The target is a helix-turn-helix transcriptional regulator from Methylobacterium.

Target sequence: MDIELAARQLEALGNPTRLKVYRALAGAGREGLPVGELQRRVGIPASTLSHHLRRLIETGLAVQERQATTLLSRAVQPAMRSLVAFLAEGCGVD

Starting nanobody, numbered sequentially along the chain: QVQLQESGGGLVQAGESLRLSCAASGGTLSNNYMGWFRQAPGKEREFVASINPLGVPYYAMDFVKGRFTISRDNSKNTLYLQMNSLKPEDTAVYYCAAIEGLIITRRPENVDYWGQGTQVTVSS

The predicted pose of the binder on its target:
């Protein structure tokens, strides 16, 4: 894992609202969520959600995919696992 | 106008590896999602993997996990697909793709730029 990428991903997660957005997507699993359902779960205005979601997408922690007429947003779970493993390197021993 | 050119295809035995390349010309794709699709004889073109401008990959769920690695070199305007442990069912024409914006797609009709394709044949 590249330290520059890890730093950008950590910066993106360093916001309480954006962390809530990420966690809502992660909790929804592989199917992801339409933006309206994500908005309902996080409880923030649409423009605020769009801003936070874009920050997650730009770092690769989330993706948006068009399926027919619906835009679905997902957490990219492998990217999060790679980030966590990078941070935990050398930390799990006493 | 951006043009995509694949290379690196060929005939290999099952269990072997291939590395595909896709060179872009006529513009830069450093800010685009790029990806690979494939089309087996008699089948629809299907999504394999995409990669964002920062190099974070997104793979088709089940059939390529762990065997294929997508990467990009923005300084060379080039996309790669490393294919390991190849199987006969991986036999297909592999297409490079690029998408404008930040919304990925697994649907061929929503891809903005296509390459001409490179044949990969895996014999048992």

All structures and effects described here are computed predictions, not measurements.

The first mutant changes Ile104 to Gly and Arg106 to Trp in the nanobody's CDR3 loop, and is predicted to be very harmful. In the starting design, which serves as the baseline, Ile104 lies against the target's Val63 and Glu65, and its backbone hydrogen-bonds to that of Gln64 in the same target strand. Arg106 forms a salt bridge with the target's Glu65. The mutant cannot be placed reliably on the target. Glycine gives up the packing side chain and loosens the backbone, while tryptophan gives up the charge, so either change could be responsible. Neither is kept.

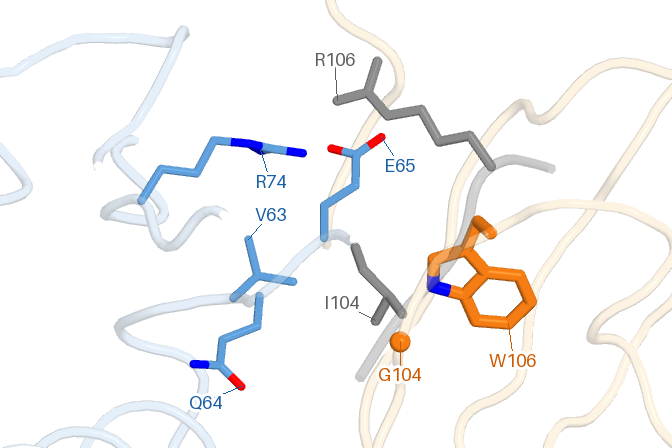
Ile104 to Gly and Arg106 to Trp, with old side chains in gray, new ones in orange, and the target's Val63, Gln64, Glu65 and Arg74 in blue. In every panel, a dashed line is a polar contact in that particular model; the text goes by what most predictions agree on, which may be fewer bonds.

Changing Leu54 to Asn in CDR2 and Leu102 to Ala in CDR3 is expected to reduce affinity sharply. In the baseline, Leu54 rests on the target's Leu5 and Arg8, and Leu102 on the target's Arg54. Although arginine is charged at its tip, its hydrocarbon stem can support a leucine. No dependable complex emerges for the mutant, plausibly because polar asparagine and short alanine offer less hydrophobic surface. Both leucines stay.

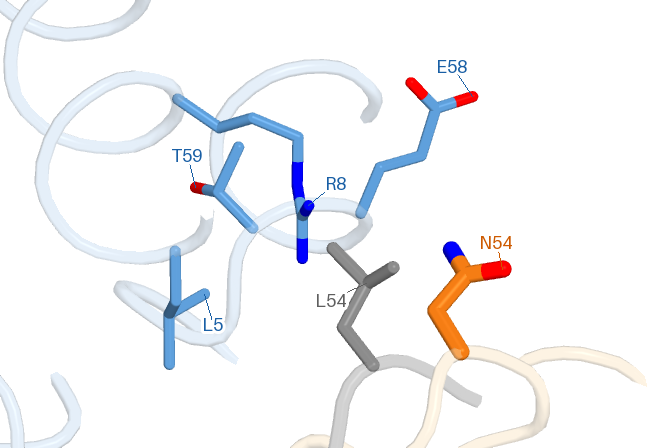
Leu54 to Asn, shown with the target's Leu5, Arg8, Glu58 and Thr59.

The next mutant combines Thr28 to Ser, Leu29 to Ile and Tyr33 to Leu in CDR1 with Asp112 to Met in CDR3, and predicted binding is improved. Of the old residues, only Tyr33 so much as grazes the target, at Ile57, and none of the new ones makes a lasting contact. The differences appear elsewhere: the nanobody's framework residue Asp62 gains a salt bridge with the target's Arg30, and its Leu102 shifts from the target's Arg54 to Ile57. This suggests an indirect effect on how the loops sit, though no single change can be credited. The mutant becomes the baseline, with all four changes carried forward.

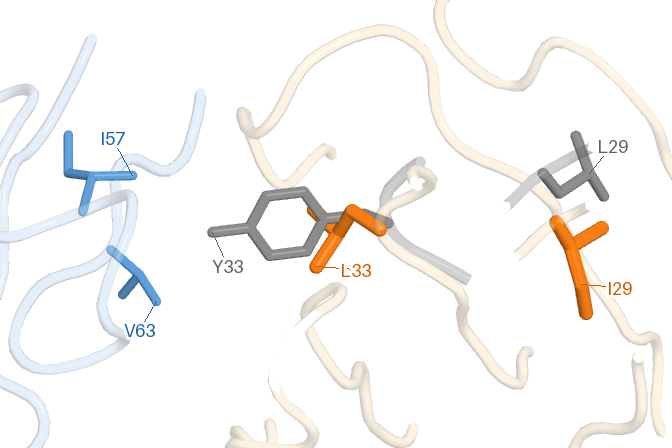
Tyr33 to Leu and Leu29 to Ile, shown with the target's Ile57 and Val63.

Asn52 to Arg in CDR2, together with Leu102 to Val, Thr105 to Trp and Arg107 to Tyr in CDR3, is predicted to be strongly deleterious. In the baseline, Asn52 skims the target from Ile57 to Gly60, and Leu102 leans on the target's Ile57 and Glu58. Thr105 has no regular partner, and Arg107 just reaches the target's Ala68. The mutant's position on the target is uncertain, so its contacts cannot be read. Arginine may be too large for the space at position 52, or valine too short at 102. The baseline stands.

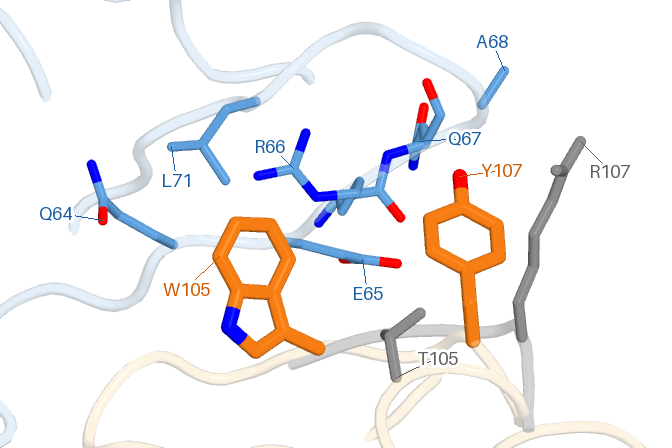
Arg107 to Tyr and Thr105 to Trp, overlaid on the baseline's pose, with the target's Gln64 to Ala68 and Leu71.

A mutant carrying Tyr58 to Phe in CDR2 and Leu102 to Tyr, Ile104 to Tyr and Arg107 to Asp in CDR3 is expected to hurt binding badly. Tyr58 covers the target's Val63 and Val76 in the baseline and hydrogen-bonds to its Arg74. Phenylalanine keeps the ring but lacks the hydroxyl. The new tyrosines put broad rings where Leu102 meets the target's Ile57 and Glu58 and where Ile104 meets its Val63 and Glu65, while aspartate reverses a charge at the rim. Crowding is a reasonable guess, but there is no trustworthy complex to check it against. These changes are dropped.

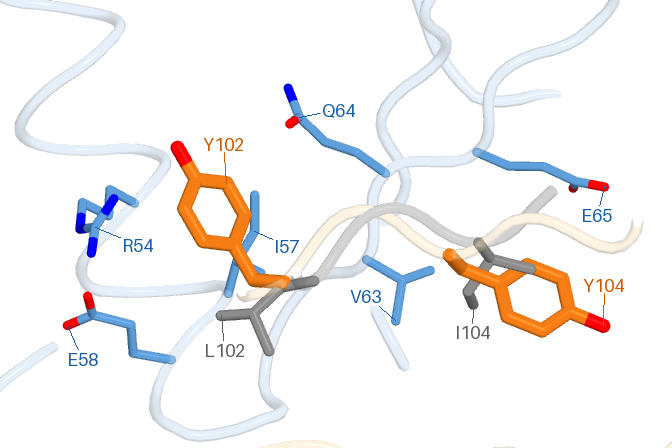
Ile104 to Tyr and Leu102 to Tyr, shown with the target's Arg54, Ile57, Glu58, Val63, Gln64 and Glu65.

With Tyr58 to Arg alone, predicted binding is greatly reduced. This one change is enough to leave the nanobody without a well-defined placement. The tyrosine ring probably suits the hydrophobic surface of the target's Val63 and Val76 better than a flexible, charged chain does. Arginine would also bring a positive charge toward the target's Arg74, the tyrosine's hydrogen-bond partner. Tyr58 is retained.

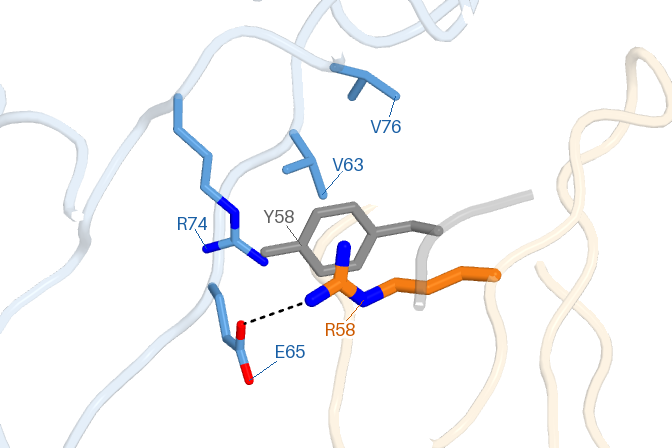
Tyr58 to Arg, shown with the target's Val63, Glu65, Arg74 and Val76.

Val56 to Ile in CDR2, paired with Ile103 to Leu in CDR3, is predicted to be highly harmful. In the baseline, Val56 sits against the target's Leu5 and Gly60, and Ile103 against its Gln64 and Leu71. Both replacements stay hydrophobic, one adding a carbon and the other moving a branch, yet the prediction no longer settles on a bound arrangement. At least one of these sites seems to depend on exact shape, since a close approach to a glycine, for instance, can leave little spare room. The baseline is unchanged.

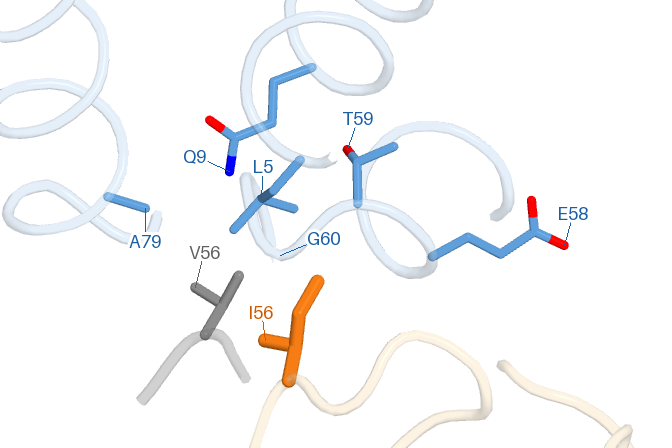
Val56 to Ile, shown with the target's Leu5, Gln9, Thr59, Gly60 and Ala79.

Changing Ile103 to Asp and Ile104 to Ser is expected to reduce affinity severely. These adjacent isoleucines cover the target's Val63, Gln64, Glu65 and Leu71, and in this baseline the backbone of Ile104 pairs with the target's Gln64 and Arg66. Isoleucine favors the extended conformation that such pairing needs. Small polar residues likely weaken both the packing and that preference, and the mutant yields no credible complex. It is set aside.

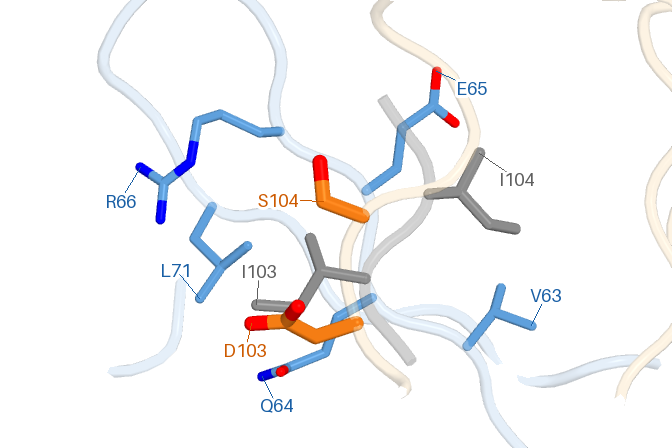
Ile104 to Ser and Ile103 to Asp, overlaid on the baseline's pose, with the target's Val63 to Arg66 and Leu71.

Changing Ile99 to Phe and Glu100 to Lys in CDR3 is expected to enhance affinity greatly. Neither position holds a consistent contact with the target, before or after. Farther along the loop, Arg106 loses its packing and salt bridge with the target's Glu65, but also moves clear of the like-charged target residue Arg74. The nanobody's Arg107 now lies against the target's Arg66, despite their shared charge. These mixed shifts do not explain so large a gain, which may instead reflect the loop's shape or overall charge. Both changes enter the baseline.

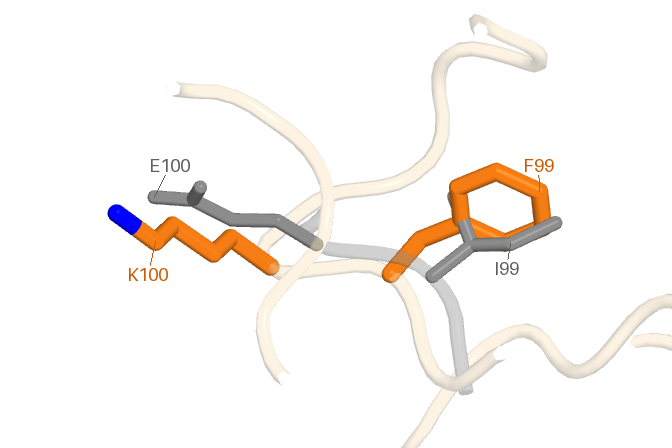
Ile99 to Phe and Glu100 to Lys, with no target residue near enough to be drawn.

Asn52 to Lys, Leu54 to Phe, Val56 to Ala and Leu102 to Phe are together predicted to be very deleterious. In the baseline, Asn52 now hydrogen-bonds to the backbone of the target's Glu58. Leu54 and Val56 share the target's Leu5, and Leu102 touches its Ile57. The mutant alters the size of all these side chains and has no reliable binding geometry. Lysine may overshoot the backbone contact, the rings may crowd their sites, and alanine may leave a gap. None is carried forward.

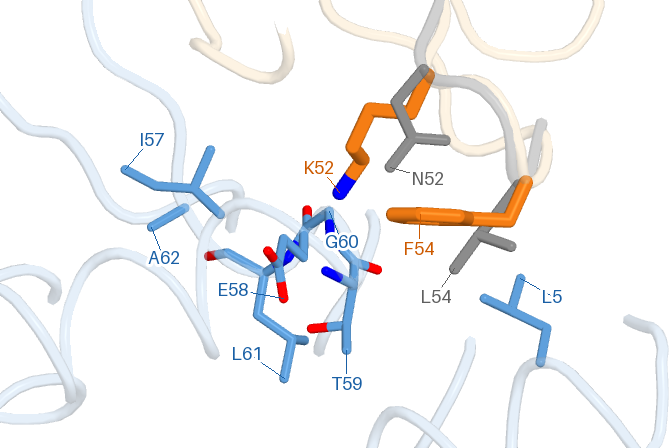
Leu54 to Phe and Asn52 to Lys, overlaid on the baseline's pose, with the target's Leu5 and Ile57 to Ala62.

Asn32 to Tyr, in CDR1, is predicted to be roughly neutral. Neither residue engages the target in a sustained way, so the larger ring appears to be accommodated without adding to the interface. The baseline keeps Asn32.

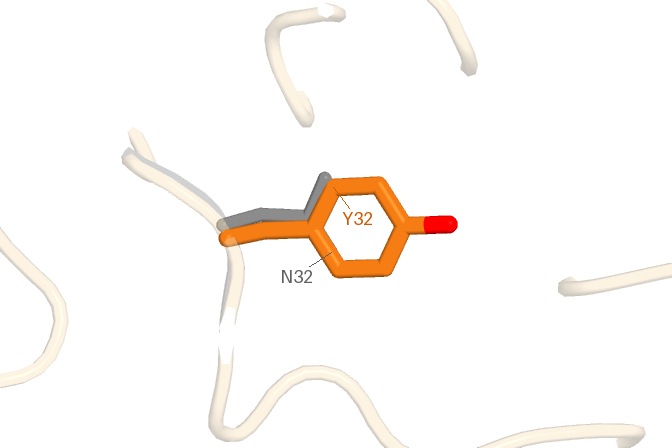
Asn32 to Tyr, with no target residue within drawing range.

When Val56 to Pro is combined with Ile104 to Gln, predicted binding is much reduced. The changes affect Val56's contact with the target's Leu5 and Gly60, and Ile104's contact with the target strand around Val63. Proline restricts the backbone and could reshape CDR2, while glutamine puts a polar amide in place of a branched hydrocarbon. The mutant's placement is too uncertain to separate these possibilities, and the baseline stays as it is.

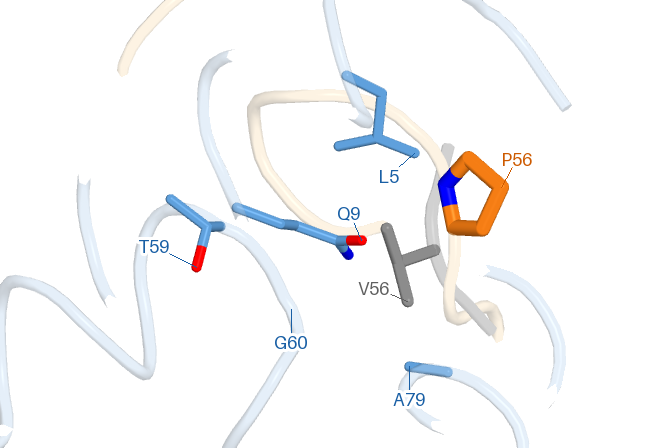
Val56 to Pro, shown with the target's Leu5, Gln9, Thr59, Gly60 and Ala79.

Pro108 to Gly, in CDR3, is predicted to be beneficial. Position 108 has no stable contact with the target in either form, but its neighbors rearrange. Arg106 settles back onto the target's Glu65. Arg107 leaves the target's Arg66, ending that close approach of like charges, and also gives up a hydrogen bond to the backbone of the target's Ala68. Replacing rigid proline with flexible glycine probably lets this part of the loop relax into a better fit. Gly108 joins the baseline.

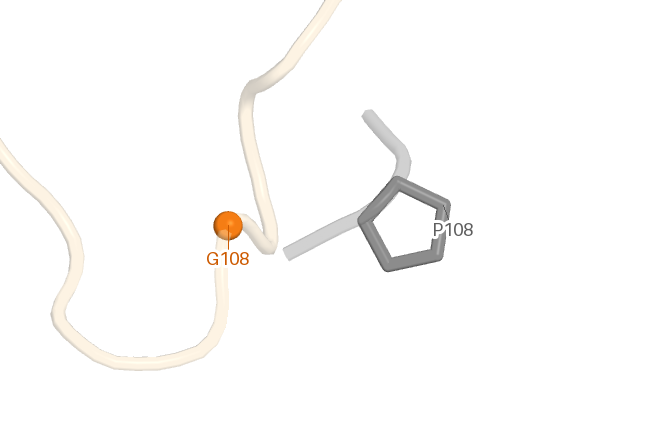
Pro108 to Gly, with the earlier nanobody overlaid on the mutant's pose and no target residue close enough to show.

The combination of Asn52 to Leu, Leu54 to Asp, Tyr58 to Trp and Thr105 to Asn is expected to hurt a great deal. Here the new contacts can be read. Leu52 only brushes the target from Ile57 to Gly60 and lacks asparagine's hydrogen bond to the Glu58 backbone. Asp54 trades packing against the target's Leu5 and Arg8 for a salt bridge with Arg8. Trp58 still covers the target's Val63 and Val76 and also reaches Arg74, while position 105 remains in glancing contact with the target's Arg66. The lost hydrogen bond and leucine packing may outweigh the new salt bridge and larger ring, although no change is isolated. The mutant is not kept.

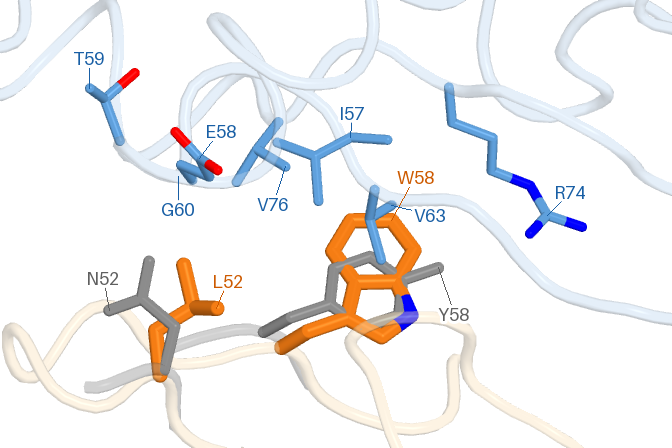
Tyr58 to Trp and Asn52 to Leu, shown with the target's Ile57 to Gly60, Val63, Arg74 and Val76.

Ile103 to Asp and Ile104 to Ser, now made in the updated baseline, are again predicted to be very harmful. The isoleucines make the same contacts as before, with the target's Val63 to Arg66 and Leu71, and without them the complex is once more poorly defined. The intervening changes at nanobody positions 99, 100 and 108 apparently do not lessen the dependence on this pair, which stays.

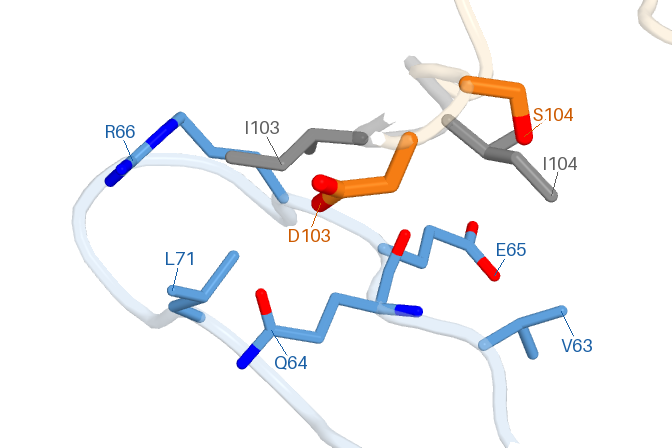
Ile104 to Ser and Ile103 to Asp, overlaid on the updated baseline's pose, with the target's Val63 to Arg66 and Leu71.

A mutant with Leu54 to Gln, Tyr58 to Ile, Ile103 to Glu and Arg106 to Asn is expected to reduce affinity by a wide margin. It puts polar groups where Leu54 meets the target's Leu5 and where Ile103 meets its Leu71. It also removes the ring over the target's Val63 and Val76, along with the charge that lets Arg106 form a salt bridge with the target's Glu65. No convincing bound structure results, and any of these losses could contribute. The baseline is retained.

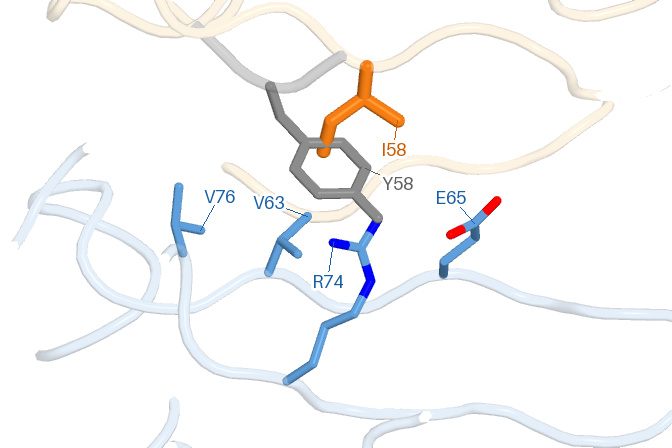
Tyr58 to Ile, shown with the target's Val63, Glu65, Arg74 and Val76.

The best design overall carries Thr28 to Ser, Leu29 to Ile, Tyr33 to Leu, Ile99 to Phe, Glu100 to Lys, Pro108 to Gly and Asp112 to Met. Its predicted binding is greatly improved over the start, and its interface is modelled with confidence.

Final sequence: QVQLQESGGGLVQAGESLRLSCAASGGSISNNLMGWFRQAPGKEREFVASINPLGVPYYAMDFVKGRFTISRDNSKNTLYLQMNSLKPEDTAVYYCAAFKGLIITRRGENVMYWGQGTQVTVSS

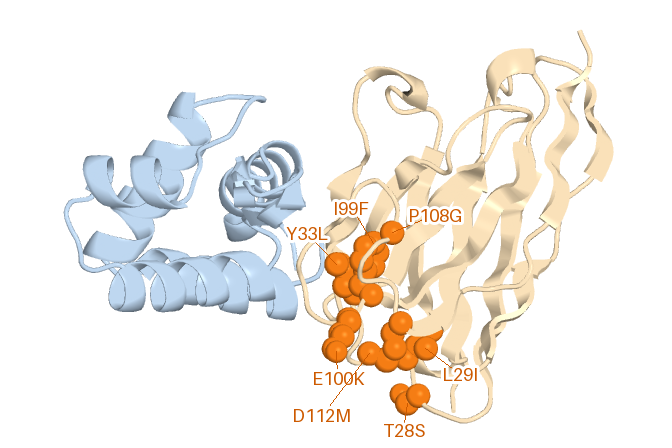
The whole final complex, with the target in pale blue, the nanobody in pale orange, and side chains that differ from the start as orange spheres.

For this target, the predictions favor a closely fitted, mostly hydrophobic surface built from CDR2 and CDR3. In CDR2, that means a short hydrogen-bonding Asn52 for the backbone of the target's Glu58, aliphatic Leu54 against the target's Leu5 and Arg8, compact Val56 against its Leu5 and Gly60, and the Tyr58 ring over its Val63 and Val76. In CDR3, it means Leu102 on the target's Ile57, and branched Ile103 and Ile104 along the target strand, with backbone pairing to Gln64 and Arg66. Positively charged Arg106 complements the target's Glu65, although one much improved baseline lacks that salt bridge. Of these positions, only Tyr58 is changed alone, so the other preferences are inferred from contacts and combined changes.

The predictions disfavor arginine at position 58, and they disfavor mutants that make the hydrophobic contact residues polar, smaller or bulkier. Even a conservative pair of swaps fares poorly. The favored designs leave those residues intact and vary positions in CDR1 and CDR3 that have little or no contact with the target, where changes seem to adjust how the binding loops are presented.